# Interface chemistry of a nanobody designed against an Endozoicomonas OB-fold protein

## The starting design

The starting design is a 125-residue nanobody modelled against the strands and adjoining loops of a bacterial OB-fold domain-containing protein from Endozoicomonas. All structures and binding outcomes here are computed predictions, and none has been tested by experiment.

Target sequence: MNKTLTAFLAASTIALTTGNAFAEYTGPGSTPKISDVASINKNPIDDTQVELTGYLTKKIDKETYLFSDGKDSIQVEIDSEDLPHVSINEKTQVKISGEVEAGSFETTEIEVEKISII

Starting nanobody: QVQLVESGGGLVQPGGSLRLSCAASGFDFDDSLMNWVRQPPGKGLEWVSDINQDGTDKTYADSVEGRFTIIRDNDKKMVYLQMTSLKTEDTAVYYCARGYAYVSSDGFGFYFDYEGQGTQVTVSS

The two are predicted to dock like this:
């Protein structure tokens, strides 16, 4: 084995880069994400991208939950295949990302694209 | 088609008891959060109580806590509201509803996508 392979395989630097799974480009040309539930409820704009941290406080039906960030609540839709592969409950802190669904005759909700445990 | 049919209302004296029933059909009742809501004469809807899917979590409005009990029977697809110590201010049309209530920085809110035609409760001496 050469010196480079031994030193590089022992370098947990690659494992440290996996901690950036939530990182995204935020430089010029990016659109800021809304990060609080109150702002969404106050002025819901269809297709707006959101990234929220909080709790799934109630299951409303098969794929619908009530999400709270500690101040306000909003209905979220999460396909069962997108849920974490471990058990979660109303006390499990999660990060969700997705987009606002809003319309004149519909309850404002988040269509969740990604959910992870914090 | 979704149907919710309330029954069991009537005229009772203050301090009396009454049990409301709600028969559900046309949806996955066992996987739904269920509610009782009421509409007092000349007023808007007022949330009363909810019960989660297996009946292990029940919540109540402050005005009815300790007097009303929500119950569900998933085998029969039924929701009940056992009311005791009734007061004149409990006079309302009572509806069972699919949906939820929530608290926000702007106050109390709720959303119900289906509700029945209601059952009248009148508390009067």
């Amino acid at each position: 084995m050469n010196k480079t392979l031994t030193a590089f395989l022992a370098a947990s630097t690659i494992a440290l880069t996996t901690g950036n799974a939530f990182a995204e480009y935020t430089g010029p040309g990016s659109t800021p994400k809304i990060s609080d539930v109150a702002s969404i409820n106050k002025n819901p704009i269809d297709d707006t991208q959101v990234e929220l941290t909080g709790y799934l406080t109630k299951k409303i039906d098969k794929e619908t939950y009530l999400f709270s960030d500690g101040k306000d609540s909003i209905q979220v839709e999460i396909d069962s295949e997108d849920l974490p592969h471990v058990s979660i409950n109303e006390k499990t802190q999660v990060k969700i990302s997705g987009e606002v669904e809003a319309g004149s005759f519909e309850t404002t909700e988040i269509e969740v694209e990604k959910i992870s445990i914090i | 088609q979704v149907q919710l049919v309330e029954s069991g209302g009537g005229l009772v004296q203050p301090g009396g008891s009454l049990r409301l029933s709600c028969a559900a059909s046309g949806f996955d009742f066992d996987d739904s959060l269920m509610n009782w809501v009421r509409q007092p004469p000349g007023k808007g809807l007022e949330w009363v109580s909810d019960i989660n899917q297996d009946g292990t979590d029940k919540t109540y409005a402050d005005s009815v806590e300790g007097r009303f009990t929500i119950i569900r029977d998933n085998d029969k697809k039924m929701v009940y509201l056992q009311m005791t110590s009734l007061k004149t201010e409990d006079t309302a049309v009572y509806y069972c509803a699919r949906g939820y209530a929530y608290v926000s920085s702007d106050g109390f809110g709720f959303y119900f996508d289906y509700e029945g035609q209601g059952t009248q409760v009148t508390v009067s001496s």

Residues are numbered sequentially along each chain, without an antibody numbering scheme, and all mutations are in the binder.

In the binder's first variable loop, CDR1, Asp31 forms a salt bridge with target Lys59 and rests against Lys62. Binder Leu33 lies against target Ile60, and their backbones share a hydrogen bond. Around CDR2, binder Asp50 pairs with target Lys58, while binder Gln53 hydrogen-bonds to the backbone of target Lys59.

In CDR3, Tyr100 lies across the target's Ile60, Leu66 and Gln75, hydrogen-bonding to the last. Binder Tyr102 meets target Ser73. Target Asp72 contacts binder Ser104 and makes hydrogen bonds with both the backbone and the side chain of binder Ser105.

## CDR3 beside target Asp72 and Ser73

The first candidate combines Y102S, V103Y and S105I. Beforehand, Tyr102 rests on target Ser73, Val103 grazes target Lys71 and Ser73, and Ser105 bonds to target Asp72. The combination is far inferior by the score, so the starting design remains the current lead. No reliable binding arrangement emerges. Loss of the Ser105 hydroxyl may contribute, but the three effects cannot be separated.

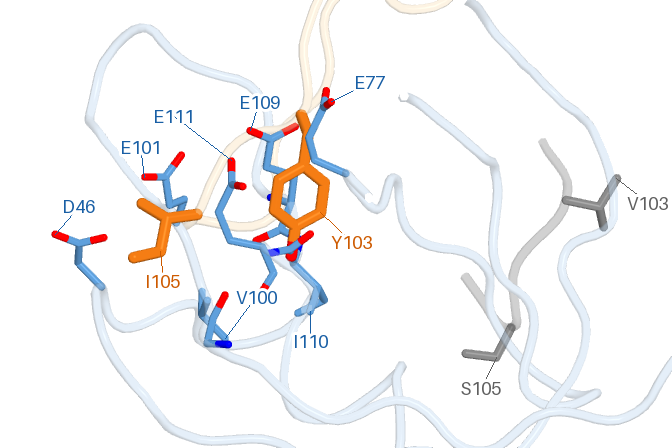
S105I and V103Y overlaid on the earlier pose, with old side chains in gray, new ones in orange, and target residues including Asp46, Glu77 and Glu109 in blue. The close-ups each come from a single predicted structure, whose polar contacts are dashed; some don't hold up in repeat predictions, and the text doesn't count them.

S104H places an imidazole ring where serine lies against target Asp72. It is predicted to destabilize the complex severely. The nanobody can no longer be placed with confidence, perhaps because the ring is too bulky for this part of the loop.

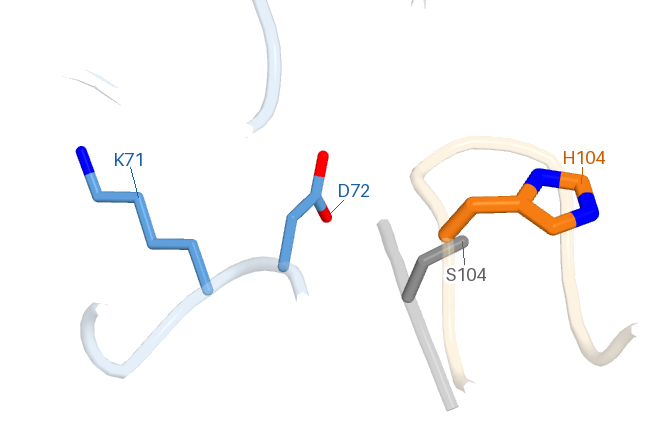
S104H overlaid on the earlier pose, beside target Lys71 and Asp72.

S105T adds a methyl group to the serine that bonds to target Asp72. Predicted binding is essentially unchanged, and serine is retained. The pose shifts, but threonine preserves the hydrogen bonds and also leans on Asp72, suggesting that either small hydroxyl side chain can serve.

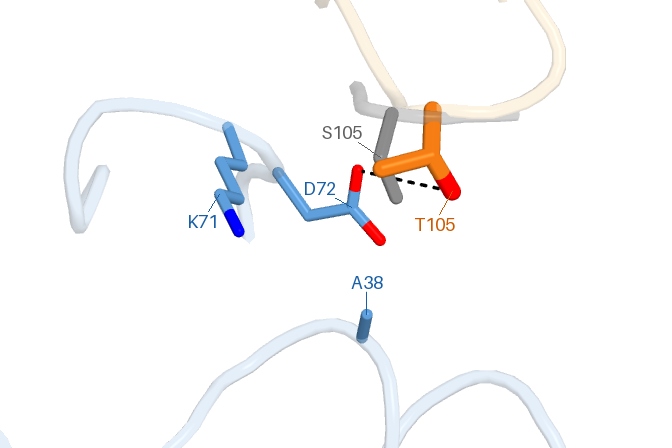
S105T near target Ala38, Lys71 and Asp72, with the old binder overlaid on the new pose.

S104N gives an amide side chain to the other serine touching target Asp72. This candidate is superior by the score and becomes the current lead. Asparagine keeps that contact and adds a hydrogen bond to the backbone of target Ser73. Its slightly longer reach probably brings a polar group within bonding distance.

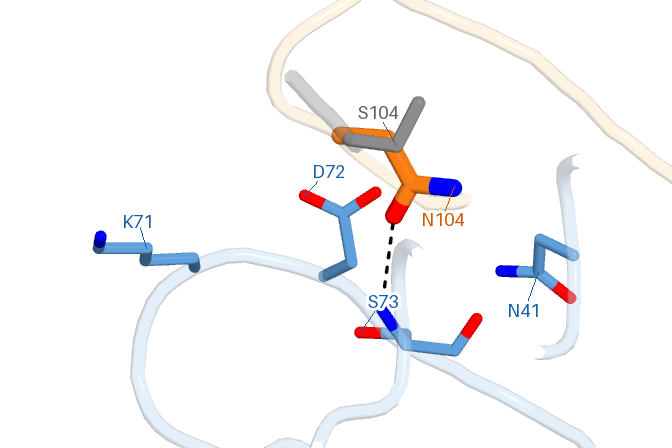
S104N with target Asn41, Lys71, Asp72 and Ser73.

Y102D replaces a tyrosine that, in the current lead, only brushes target Leu66 and Ser73. The mutation is predicted to diminish binding sharply, and no dependable pose results. Such light contacts do not explain the loss. The ring may support the shape of CDR3, or a negative charge may be unwelcome near this acidic target.

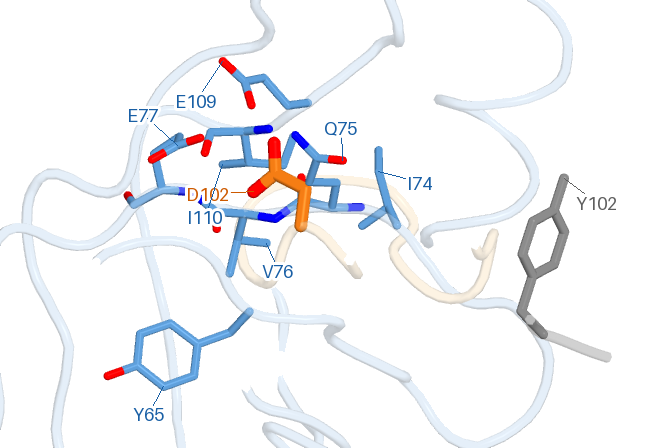
Y102D overlaid on the earlier pose, with target residues including Tyr65, Gln75, Glu77 and Glu109.

## CDR1 and CDR2 along target Lys59 to Asp61

S32K puts a long, positively charged side chain where serine skims target Ile60 and Asp61. It is predicted to stabilize the complex and joins S104N in the current lead. Lys32 lies against target Asp61 and forms a salt bridge with it. Meanwhile, binder Asp31 loses its bridge to target Lys59 and sits near the like-charged Asp61, and binder Gln53 loses packing against Lys59. The new charge pair appears to outweigh these costs.

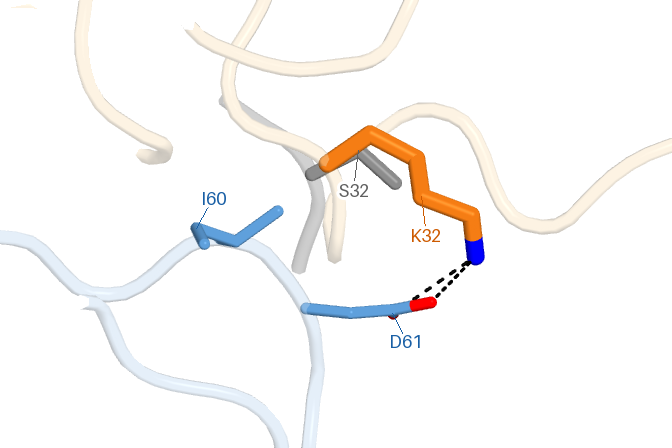
S32K with target Ile60 and Asp61.

Q53L exchanges the glutamine that bonds to the backbone of target Lys59 for a hydrophobic residue. The result is inferior by the score. In a shifted pose, leucine presses against Lys59, and binder Ser105 gains a backbone hydrogen bond with target Lys71. Neither seems to compensate for the lost glutamine bond.

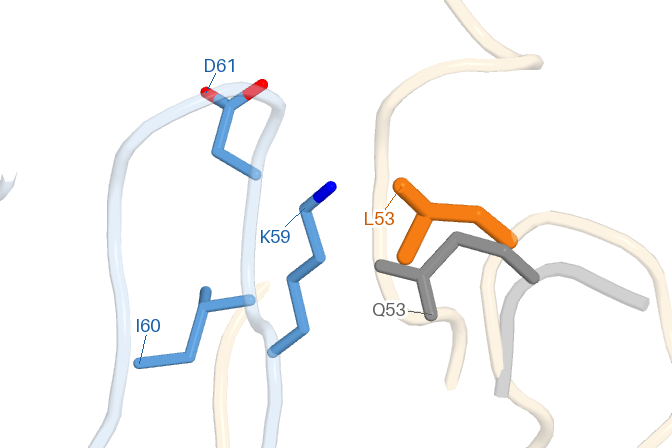
Q53L with target Lys59, Ile60 and Asp61.

## CDR3 at target Ser73 and Thr107

N104T substitutes threonine for the asparagine that touches target Asp72 and bonds to the Ser73 backbone. It is predicted to destabilize the complex greatly. Threonine makes only glancing contact with target Lys71 and Asp72, although binder Tyr102 settles back onto target Ser73. The shorter, branched side chain probably cannot reach asparagine's bonding partner.

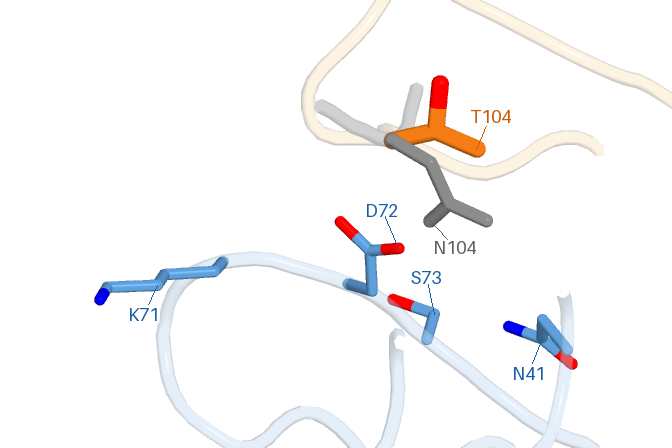
N104T with target Asn41, Lys71, Asp72 and Ser73.

Y111S removes a ring that scarcely reaches target Thr107. The candidate is level with the current lead by the score and is not carried forward. The pose moves, and serine touches Thr107 just as faintly, so the ring seems to contribute little.

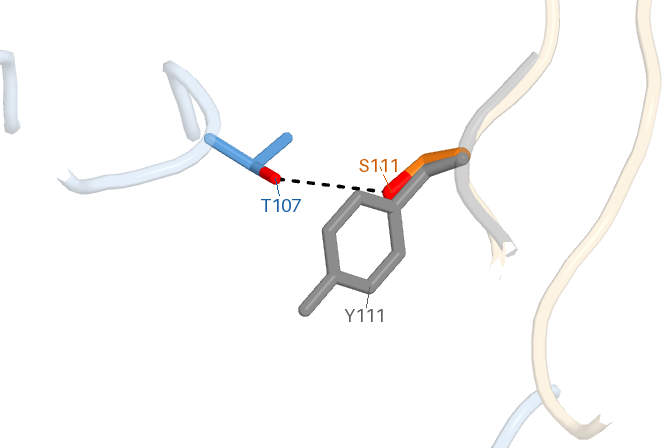
Y111S near target Thr107, with the old binder overlaid on the new pose.

## Contacts across the binding face

D50Y, Q53Y and S105Y introduce tyrosine at binder positions that bond to target Lys58, Lys59 and Asp72, respectively. Together they are predicted to diminish binding drastically. The model finds no convincing placement. Lost polar bonds and added bulk are both plausible causes, and no single mutation can be blamed.

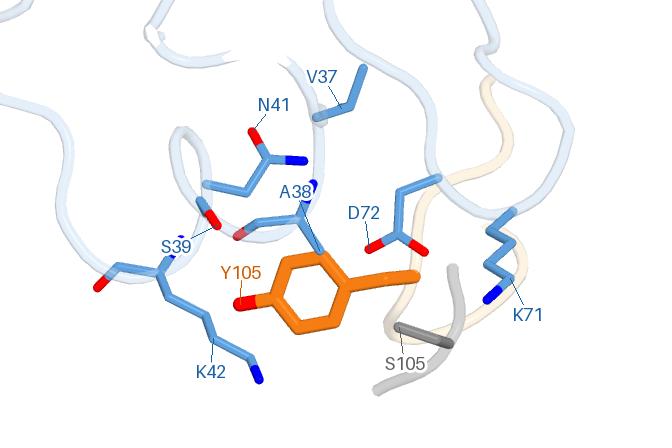
S105Y overlaid on the earlier pose, with target residues including Ala38, Asn41, Lys71 and Asp72.

The next candidate carries Y100H, A101L and S105D. In the current lead, Tyr100 spans target Ile60, Leu66 and Gln75, Ala101 grazes target Lys58 and Leu66, and Ser105 bonds to target Asp72. The candidate is far inferior by the score, and its pose is uncertain. Histidine may cover the nonpolar patch less well, leucine may crowd it, and aspartate may repel Asp72.

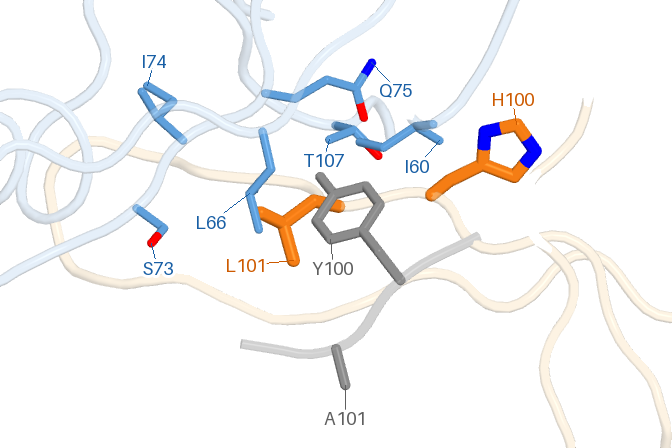
Y100H and A101L overlaid on the earlier pose, with target residues including Ile60, Leu66 and Gln75.

D31G, D50G and Y102S trim three binder side chains: Asp31 near target Asp61, Asp50 paired with target Lys58, and Tyr102 brushing target Leu66 and Ser73. The set is predicted to destabilize the complex strongly and yields no trustworthy pose. Removing the Lys58 salt bridge could matter, as could the flexibility that glycine introduces or the loss of the ring.

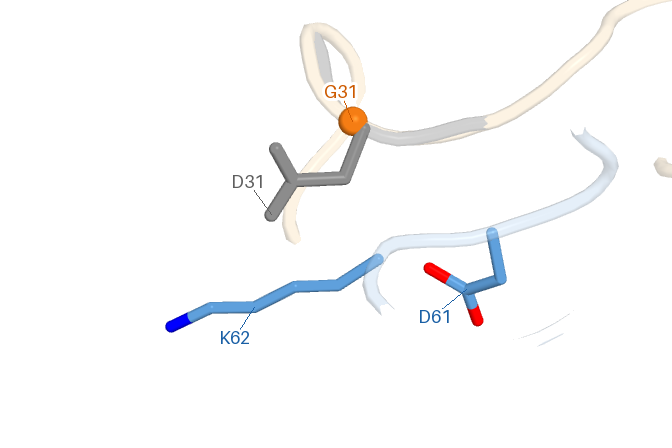
D31G overlaid on the earlier pose, beside target Asp61 and Lys62.

Q53F, N104G and Y111N alter the amides that bond to the target backbone at Lys59 and Ser73, along with the tyrosine near target Thr107. By the score, this candidate is greatly inferior. Its contacts cannot be assigned reliably, but the single mutations suggest that losing the two amides matters more than changing position 111.

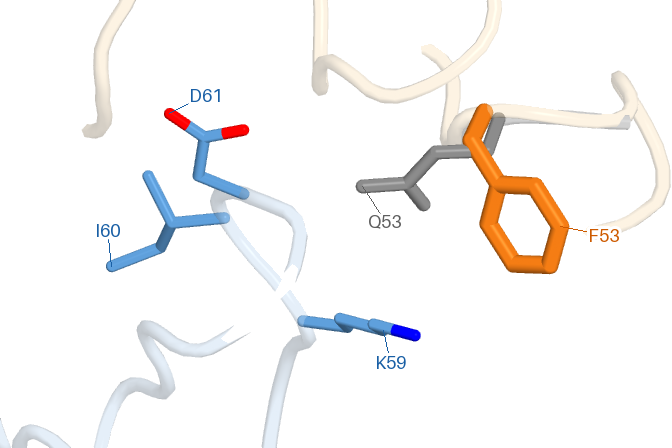
Q53F overlaid on the earlier pose, beside target Lys59, Ile60 and Asp61.

## The target loops at Thr107, Asp72 and Glu90

Y111H puts a smaller, more polar ring in place of the tyrosine skimming target Thr107. The mutation is neutral for predicted binding, and the current lead stands. With a shift in pose, histidine contacts target Leu5 and Thr107 and hydrogen-bonds to the latter. These added contacts bring no evident benefit.

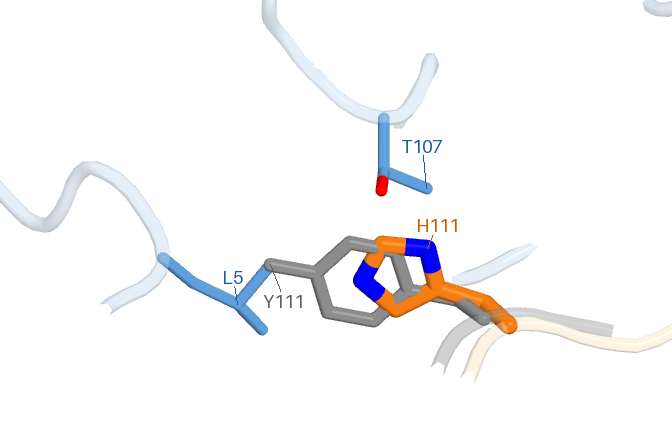
Y111H with target Leu5 and Thr107.

S105E replaces the hydroxyl that bonds to target Asp72 with a longer, acidic side chain. It is predicted to diminish binding severely. In the altered pose, the binder backbone still bonds to Asp72 and gains a bond to target Lys71. However, the side-chain bond is gone and two carboxylates now sit close together, making repulsion a likely contributor.

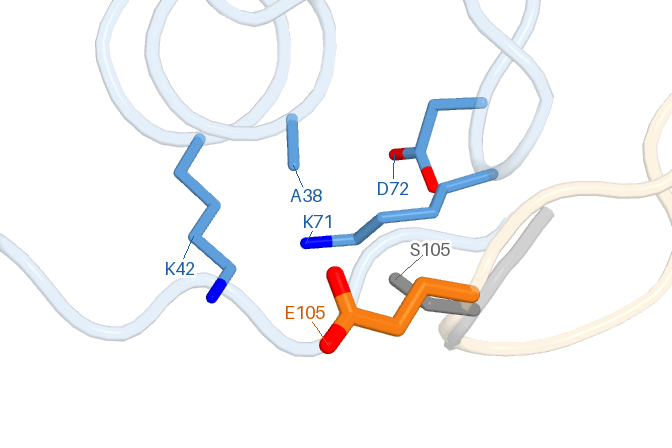
S105E near target Ala38, Lys42, Lys71 and Asp72, with the old binder overlaid on the new pose.

D57E, F110L and Y111N change two binder residues with no consistent target contact, plus the tyrosine grazing target Thr107. The combination is predicted to boost binding and becomes the current lead. Asn111 hydrogen-bonds to target Thr107, and binder Ser105 gains a backbone bond with target Lys71. Leu110 still has no regular partner, while Glu57 approaches the like-charged target Glu90. The contacts do not fully explain the gain, since similar bonds appear in candidates that do not improve, and no mutation can be credited alone.

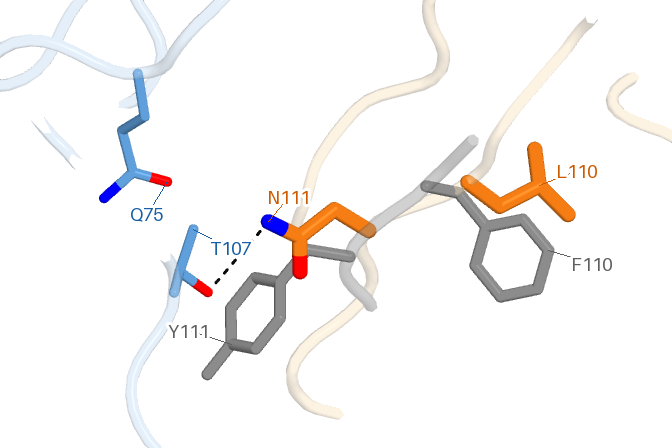
Y111N and F110L with target Gln75 and Thr107.

## The assembled interface

The best design of the series carries S32K, D57E, S104N, F110L and Y111N. It is far superior to the start by the score, and its interface is modelled with confidence. Binder Asp31 now forms a salt bridge with target Lys62. Some like charges remain close, with binder Asp31, Glu57 and Asp106 near target Asp61, Glu90 and Asp72, respectively.

Final nanobody: QVQLVESGGGLVQPGGSLRLSCAASGFDFDDKLMNWVRQPPGKGLEWVSDINQDGTEKTYADSVEGRFTIIRDNDKKMVYLQMTSLKTEDTAVYYCARGYAYVNSDGFGLNFDYEGQGTQVTVSS

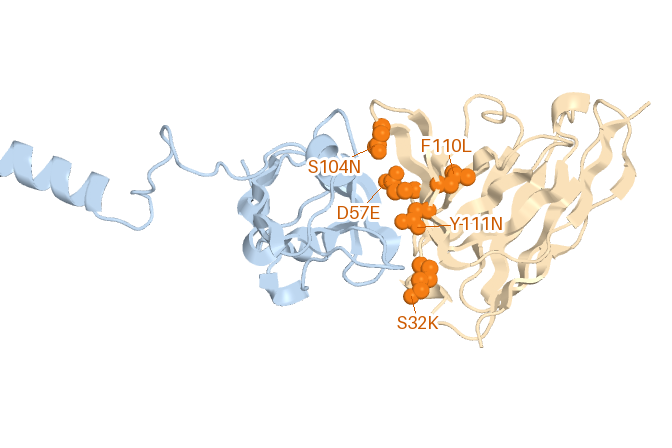
The whole final complex, with the target in pale blue, the binder in pale orange, and side chains that differ from the start as orange spheres.

The predictions favor a binder that matches the target's charges and exposed backbone. Single mutations support lysine at binder position 32 for target Asp61, glutamine at 53 and asparagine at 104 for the target backbone at Lys59 and Ser73, and serine or threonine at 105 for target Asp72. Binder Leu33 and Tyr100 provide hydrophobic cover around target Ile60, and binder Asp50 complements target Lys58, although none of these three is tested alone. Position 111 accepts several side chains.

The predictions disfavor leucine at binder position 53, aspartate in place of Tyr102, histidine or threonine at 104, and glutamate at 105. Combinations that remove several established contacts at once also fare poorly. Near target Asp72, the modelled preference is for compact, uncharged polar side chains long enough to reach their hydrogen-bond partners.